Side-chain swaps in a minibinder against a bacterial TIR domain protein

The target is a Toll/interleukin-1 receptor (TIR) domain-containing protein from Zoogloeaceae.

Target sequence: MKGIFVSYRRQDSQSAAGRLSDHLRDHLSGVPIFRDVETIEPGVDFVEAIERALASCGVLVAVIGPRWLTVSNDNGQRRLDDPDDYTRIEIATALKRDGVRVIPVLVEGAQMPGSDALPDDLASLARRNAMELTDRRWDYDVSQLVDTLRKVLDLAAPEPEPPPAPVVAARGGGSNGRSSGCWGWA

Starting binder: MSEKDKEIIELFKKFYKQFKELLKQFVDPAKAFYEVYKELKKKGKEAFTEEELEFLDDTLTLIAYFEQQLTEFYNYHIPKLRKIVYKGEEEQ

Predicted complex (target, then binder):
């Protein structure tokens, strides 16, 4: 099964990315959610680790908040202009891979960056159709993203009709869209 | 600092060293399998049944996801545990 890589910049969208990752885990049972981490254990080549993770993913979700373009290092230089920047390497690697679809996800009122604002290896990101998650309609917006992710990953659709089980199912099942056939496997 | 606190810190140091070694030791097999995976995929899709291709992808996913979980534990859980164990003391 192919996973989903959630790419985000901590100084920009850590809270929204965490909230999204939690919702994806709840709605896409059994789908590995790879979360961007800022620090990798010393002695591990983080580029190689990113390559292994993305080889296991069918989708990279690029979470873009209002400061994603402008986050800078201590010298005032944009992090995206550093070729060793984790976020840049994650997205650039995904954009090069045939088996990984890159979906920009706009949070906190952000707009898609223009290609002229991006380094060359990220320029094609600007041409991707983005999805917006708003705080006002978070559950609905995430459900639309989940539907898209199911199609891209070629997953079975959940049964569309009954409401999910109540909140008591937090241990053994969900109140969220799980098929009736899945309730016994958790 | 109490003798109980010193004992807990020493247990944590042992755990931390053991976990770092575990993470490092897992990375090498993960790299090695990824090389096997890449070489097998170079043979082309027609060299395999659909079941075999799915199994290869599932195996890579399992290994990569476990590496990611160990890395997340190292990056997020261990520093928080250290703060609890030391409770504002400086690390030795």
């Amino acid at each position: 099964m192919k996973g989903i890589f959630v790419s985000y910049r901590r100084q920009d969208s850590q809270s929204a990315a965490g909230r999204l990752s939690d919702h994806l885990r709840d709605h896409l049972s059994g789908v590995p959610i790879f979360r961007d981490v800022e620090t990798i254990e010393p002695g591990v080549d983080f580029v190689e680790a990113i390559e292994r993770a993305l080889a296991s993913c069918g989708v990279l979700v690029a979470v873009i908040g209002p400061r994603w373009l402008t986050v800078s290092n201590d010298n005032g230089q944009r992090r995206l202009d550093d070729p060793d920047d984790y976020t840049r390497i994650e997205i650039a690697t995904a954009l090069k891979r045939d088996g990984v679809r890159v979906i920009p996800v706009l949070v906190e009122g952000a707009q898609m960056p223009g290609s002229d604002a991006l380094p060359d290896d990220l320029a094609s990101l600007a041409r991707r159709n983005a999805m917006e998650l708003t705080d006002r309609r978070w559950d609905y917006d995430v459900s639309q993203l989940v539907d898209t992710l199911r199609k891209v990953l070629d997953l079975a659709a959940p049964e569309p009709e009954p409401p999910p089980a109540p909140v008591v199912a937090a241990r053994g099942g969900g109140s969220n869209g799980r098929s009736s056939g899945c309730w016994g496997w958790a | 600092m109490s003798e109980k606190d010193k004992e807990i810190i020493e247990l944590f140091k042992k755990f931390y060293k053991q976990f770092k070694e575990l993470l490092k030791q897992f990375v090498d097999p993960a790299k090695a399998f990824y090389e096997v995976y890449k070489e097998l995929k170079k043979k082309g899709k027609e060299a395999f049944t659909e079941e075999e291709l799915e199994f290869l992808d599932d195996t890579l996913t399992l290994i990569a996801y476990f590496e990611q979980q160990l890395t997340e534990f190292y990056n997020y859980h261990i520093p928080k545990l250290r703060k609890i164990v030391y409770k504002g003391e400086e690390e030795q």

All structures and outcomes here are computed predictions, not laboratory measurements.

The first mutant is Gln68His. In the binder's second helix, Gln68 rests against the target's Phe34 and hydrogen-bonds to its Arg35 backbone. Predicted binding improves. Histidine keeps both contacts and also reaches the target's Phe5, perhaps because a flat ring suits these aromatic neighbours. This mutant becomes the template, the best design so far, on which further swaps are made.

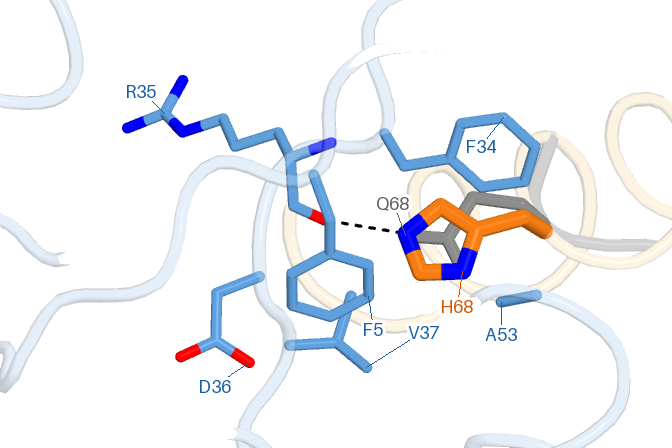
Gln68His near the target's Phe5, Phe34 and Arg35, with the old side chain gray, the new one orange and target residues blue. Each close-up shows one of several predicted models, with close polar atoms joined by dashes; the text counts only contacts that most of the models share.

Next is Val27Met/Tyr74Trp. Val27, in the first helix, touches the target's Val44, while Tyr74, in the second, hydrogen-bonds to its Glu41. Predicted affinity rises, and both swaps enter the template. The binder shifts: Met27 still meets Val44, and Trp74 lies against the target's Glu41, Val44 and Phe46. Larger nonpolar groups probably cover this loop better, though neither swap can be credited separately.

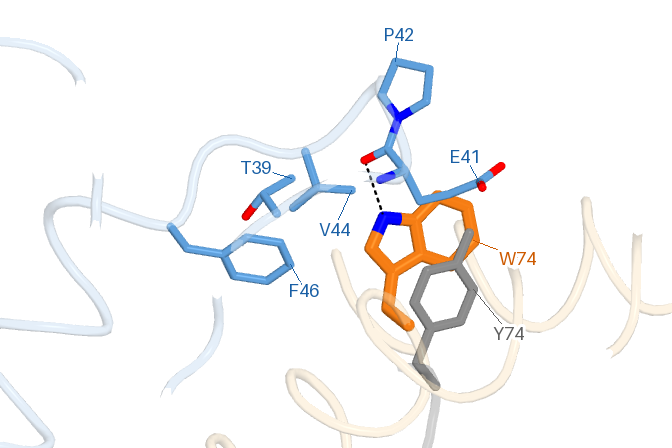
Tyr74Trp beside the target's Glu41, Val44 and Phe46.

Leu60Phe/His68Asn/Thr71Ile alters three second-helix residues, which touch the target's Ala55, its Phe5 and Phe34, and its Phe46, respectively. Modelling suggests essentially unchanged binding, so the template stays. Phe60 adds contacts with the target's Arg52 and Ser56, and Ile71 with its Val37, while Asn68 keeps the backbone bond but loses Phe5. Gains and losses may cancel.

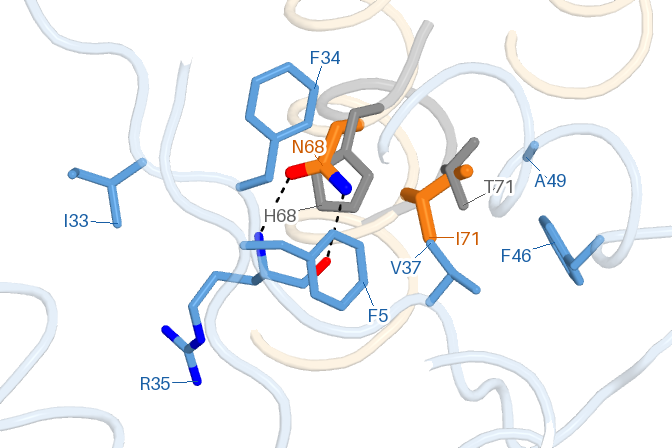
His68Asn and Thr71Ile near the target's Phe5, Phe34, Val37 and Phe46.

Leu60Phe/Thr71Ile again replaces the residues on the target's Ala55 and Phe46, but retains His68. Predicted binding worsens sharply. The binder moves, Ile71 leaves Phe46 for the target's Val37, Ile40 and Val44, and several first-helix contacts disappear. Since only position 68 differs from the previous mutant, the smaller asparagine seems to accommodate this pair better than histidine does.

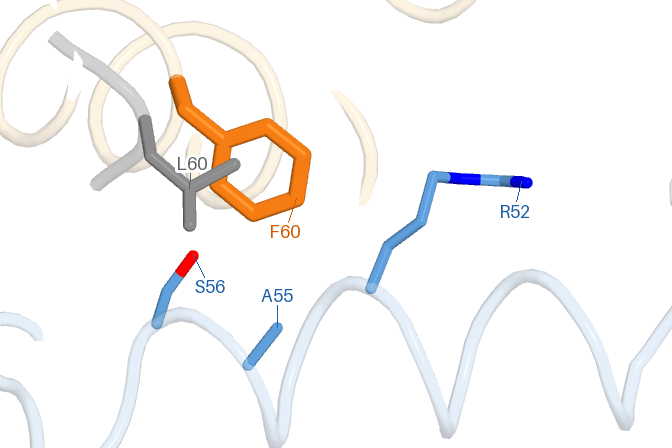
Leu60Phe beside the target's Arg52, Ala55 and Ser56.

In Trp74His/Tyr76Ser, the outgoing tryptophan covers the target's Glu41, Val44 and Phe46, whereas the tyrosine only grazes its Arg10, Gln14 and Arg35. Computed affinity falls steeply, and no reliable bound arrangement emerges. Losing the broad tryptophan ring is a plausible cause, although serine may contribute.

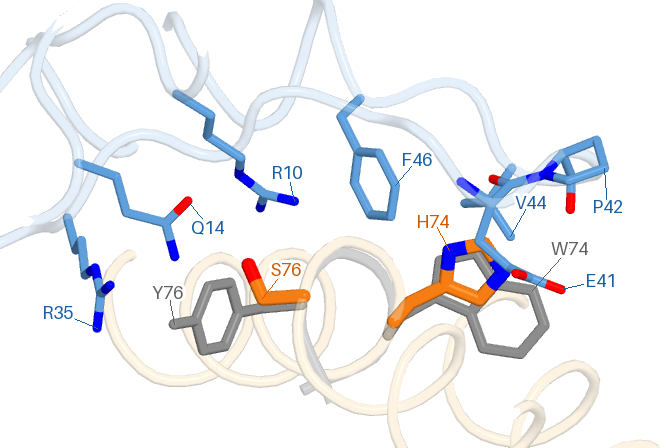
Trp74His/Tyr76Ser, drawn on the template's pose, near the target's Arg10, Glu41, Val44 and Phe46.

Met27Ile/Glu72Lys replaces a methionine on the target's Val44 and a glutamate that forms a salt bridge with its Arg35. Modelling suggests much poorer binding, with the binder's placement uncertain. Lysine would set one positive charge against another, and branched isoleucine may fit less readily than flexible methionine.

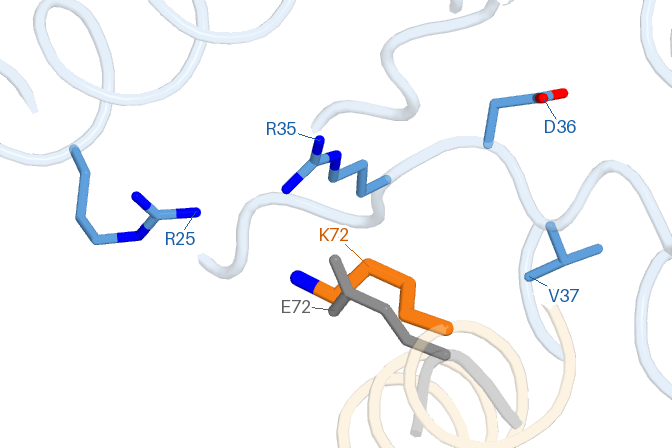
Glu72Lys, drawn on the template's pose, near the target's Arg35, Asp36 and Val37.

The next mutant is Asn75Glu/Arg82Lys. Asn75 hydrogen-bonds to the target's Arg10, Val37 and Thr39, and Arg82 pairs with its Glu41. Predicted binding deteriorates greatly, leaving no dependable model of the complex. Unlike asparagine, a glutamate side chain cannot donate hydrogen bonds, and it brings negative charge to an acidic loop. Lysine keeps arginine's charge but may pair less well.

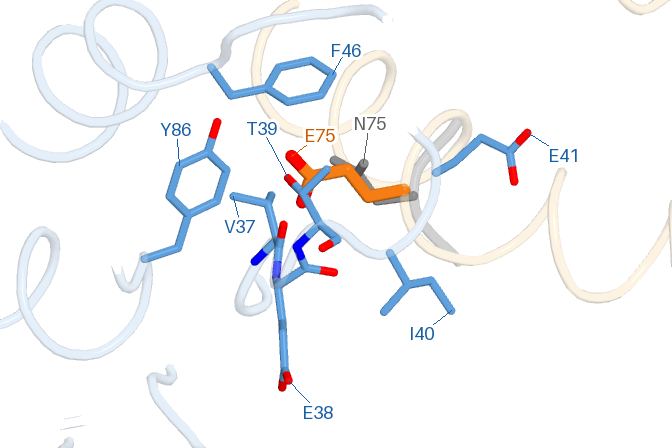
Asn75Glu, drawn on the template's pose, beside the target's Val37, Glu38, Thr39 and Glu41.

His68Asn/Thr71Ile/Tyr76Lys changes the residues on the target's Phe34 and Phe46, along with the tyrosine that brushes its Arg10. Predicted affinity rises, and all three swaps join the template. Asn68 keeps the bond to the target's Arg35 backbone, Ile71 spans its Val37 and Phe46, and the binder's Ala64 now meets its Phe34 and Arg52. Better nonpolar packing may be responsible. Lys76 sits near the like-charged Arg35, so its contacts offer no explanation for the gain.

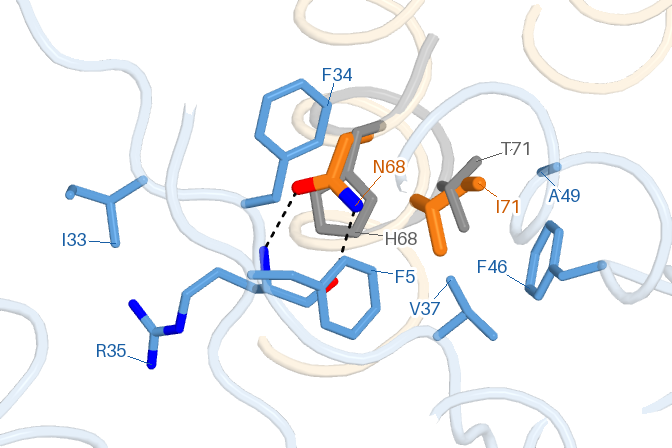
His68Asn and Thr71Ile among the target's Phe34, Arg35, Val37 and Phe46.

Leu60Phe is now tested alone, replacing the leucine on the target's Ala55. Modelling suggests far weaker binding and yields no trustworthy placement. The rigid ring may be awkward against this target helix. Yet an earlier triple mutant tolerated it, so the cost evidently depends on the rest of the binder.

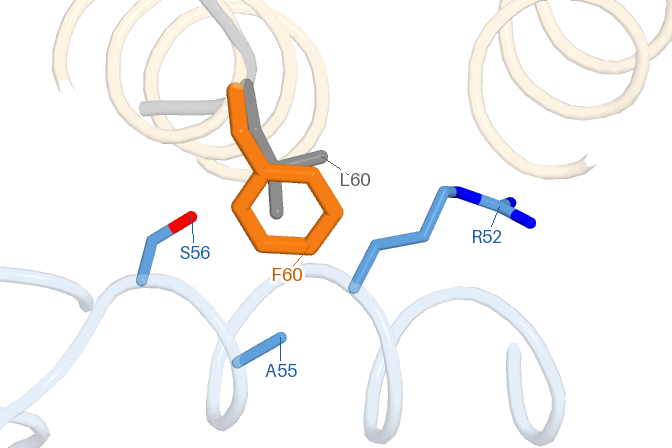
Leu60Phe, drawn on the template's pose, near the target's Arg52, Ala55 and Ser56.

Tyr65Phe/Lys76Tyr removes the hydroxyl from a ring lying on the target's Pro32 and Phe34, and replaces the lysine near its Arg35. Predicted binding improves, making this the template. Phe65 keeps both contacts. The restored Tyr76 now hydrogen-bonds to the target's Tyr8 and Asp36 and rests against its Tyr8 and Arg10. These contacts and relief of charge repulsion could explain the gain, but the swaps are not tested separately.

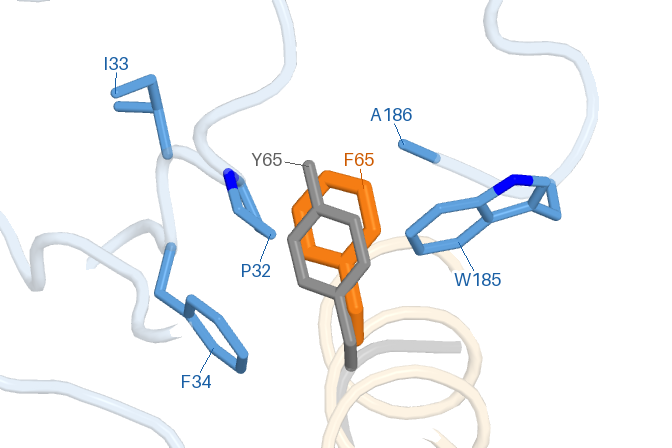
Tyr65Phe beside the target's Pro32, Ile33 and Phe34.

In Lys20Thr/Asp58Ile/Leu60Trp, the original residues contact the target's Gly43 and Val44, its Met1 backbone, and its Ala55, respectively. Expected affinity drops sharply, and the complex cannot be modelled with confidence. Threonine has less reach, isoleucine cannot make aspartate's hydrogen bond, and tryptophan adds bulk, so any of the three could be responsible.

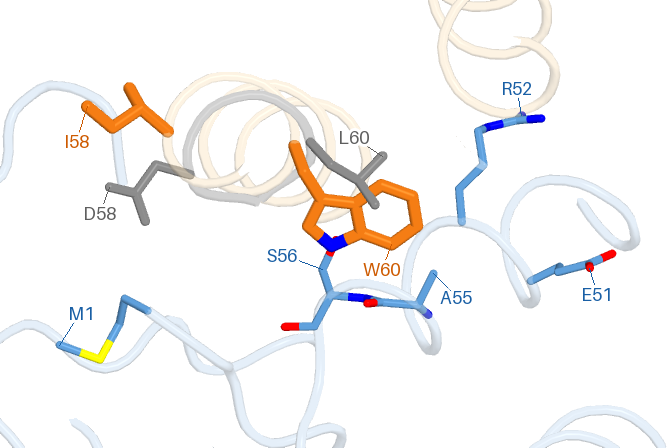
Asp58Ile and Leu60Trp, drawn on the template's pose, near the target's Met1, Arg52 and Ala55.

Gln69Asn/Trp74Ala shortens a glutamine with no consistent target contact and the tryptophan on the target's Glu41, Val44 and Phe46. Modelling suggests much poorer binding. Asn69 likewise has no stable partner, Ala74 merely brushes the target's Ile40, and the binder shifts, pulling its Lys20 and Leu23 off the target's Val44. The missing ring is the likelier cause.

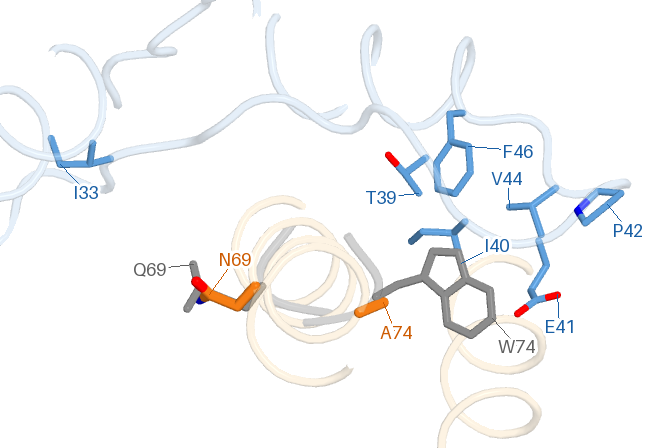
Gln69Asn/Trp74Ala near the target's Ile40, Glu41, Val44 and Phe46.

Leu23Tyr/Glu67Leu replaces a first-helix leucine on the target's Val44 and Phe46 and a second-helix glutamate paired with its Arg52. Predicted binding worsens greatly, with no clear docking position. Tyrosine may crowd the nonpolar patch, and leucine cannot form the salt bridge.

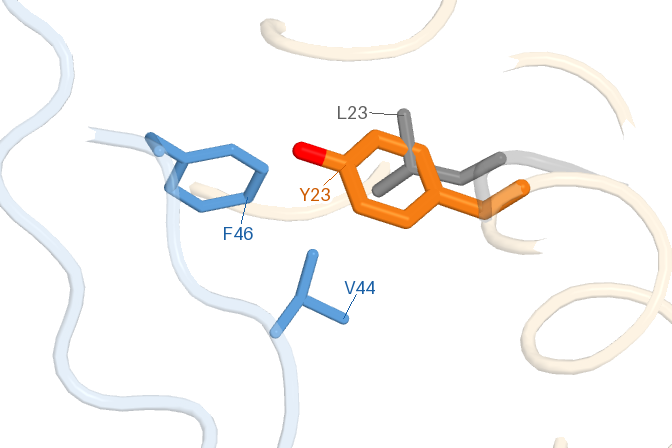
Leu23Tyr, drawn on the template's pose, beside the target's Val44 and Phe46.

Glu72Lys/Trp74Tyr changes the partner of the target's Arg35 and the ring on its Glu41, Val44 and Phe46. Computed affinity falls. Tyr74 keeps those three contacts and hydrogen-bonds to the target's Pro42 backbone, but Lys72 faces a like charge, and the binder's Leu23 loses the target's Val44. Charge reversal probably contributes, although the smaller ring may also matter.

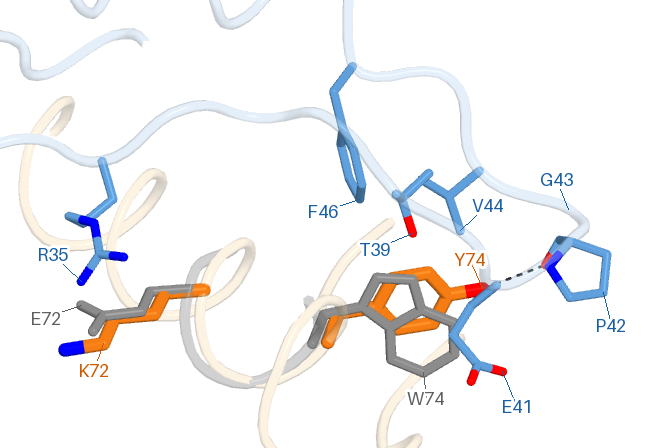
Glu72Lys/Trp74Tyr near the target's Arg35, Glu41, Pro42, Val44 and Phe46.

Phe65Asp replaces only the ring lying on the target's Pro32 and Phe34. Modelling suggests far poorer binding, and no convincing complex forms. A short, charged side chain presumably cannot cover a nonpolar surface that accepts either tyrosine or phenylalanine.

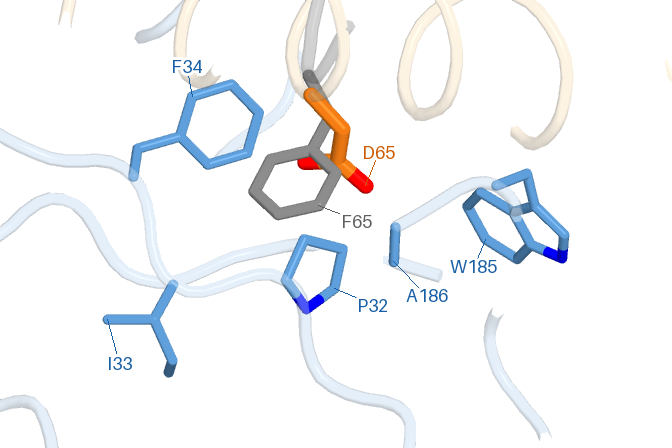
Phe65Asp, drawn on the template's pose, beside the target's Pro32, Ile33 and Phe34.

The best design is therefore the template reached with Tyr65Phe/Lys76Tyr. It differs from the starting binder by Val27Met/Tyr65Phe/Gln68Asn/Thr71Ile/Tyr74Trp and is predicted to bind far better, through a confidently modelled interface.

Final binder: MSEKDKEIIELFKKFYKQFKELLKQFMDPAKAFYEVYKELKKKGKEAFTEEELEFLDDTLTLIAFFENQLIEFWNYHIPKLRKIVYKGEEEQ

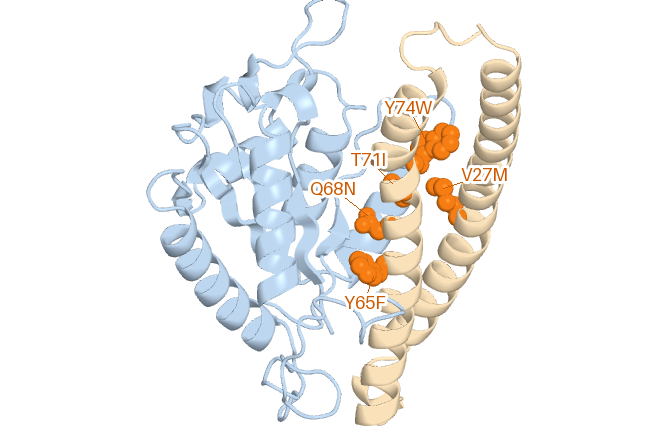
The whole final complex, with the target pale blue, the binder pale orange and side chains that differ from the start as orange spheres.

Against this target, the predictions favor nonpolar cover for two patches. The target's Val37, Val44 and Phe46 are served by the binder's Leu23, Met27, Ile71 and large Trp74 ring. Its Pro32 and Phe34 suit an aromatic residue at binder position 65, beside a compact Asn68 that bonds to the target's Arg35 backbone.

Around these patches, the favored design supplies matching polar groups. The binder's Glu67, Glu72 and Arg82 pair with the target's Arg52, Arg35 and Glu41, respectively, while its Asp58, Asn75 and Tyr76 provide hydrogen bonds. Most of these preferences are inferred from combined swaps. The clearest things to avoid, each tested alone, are aspartate at binder position 65 and phenylalanine at 60, although the latter depends on context. More tentatively, the predictions argue against shrinking Trp74, enlarging Leu23, making position 75 acidic, removing the charge at 67 or reversing it at 72.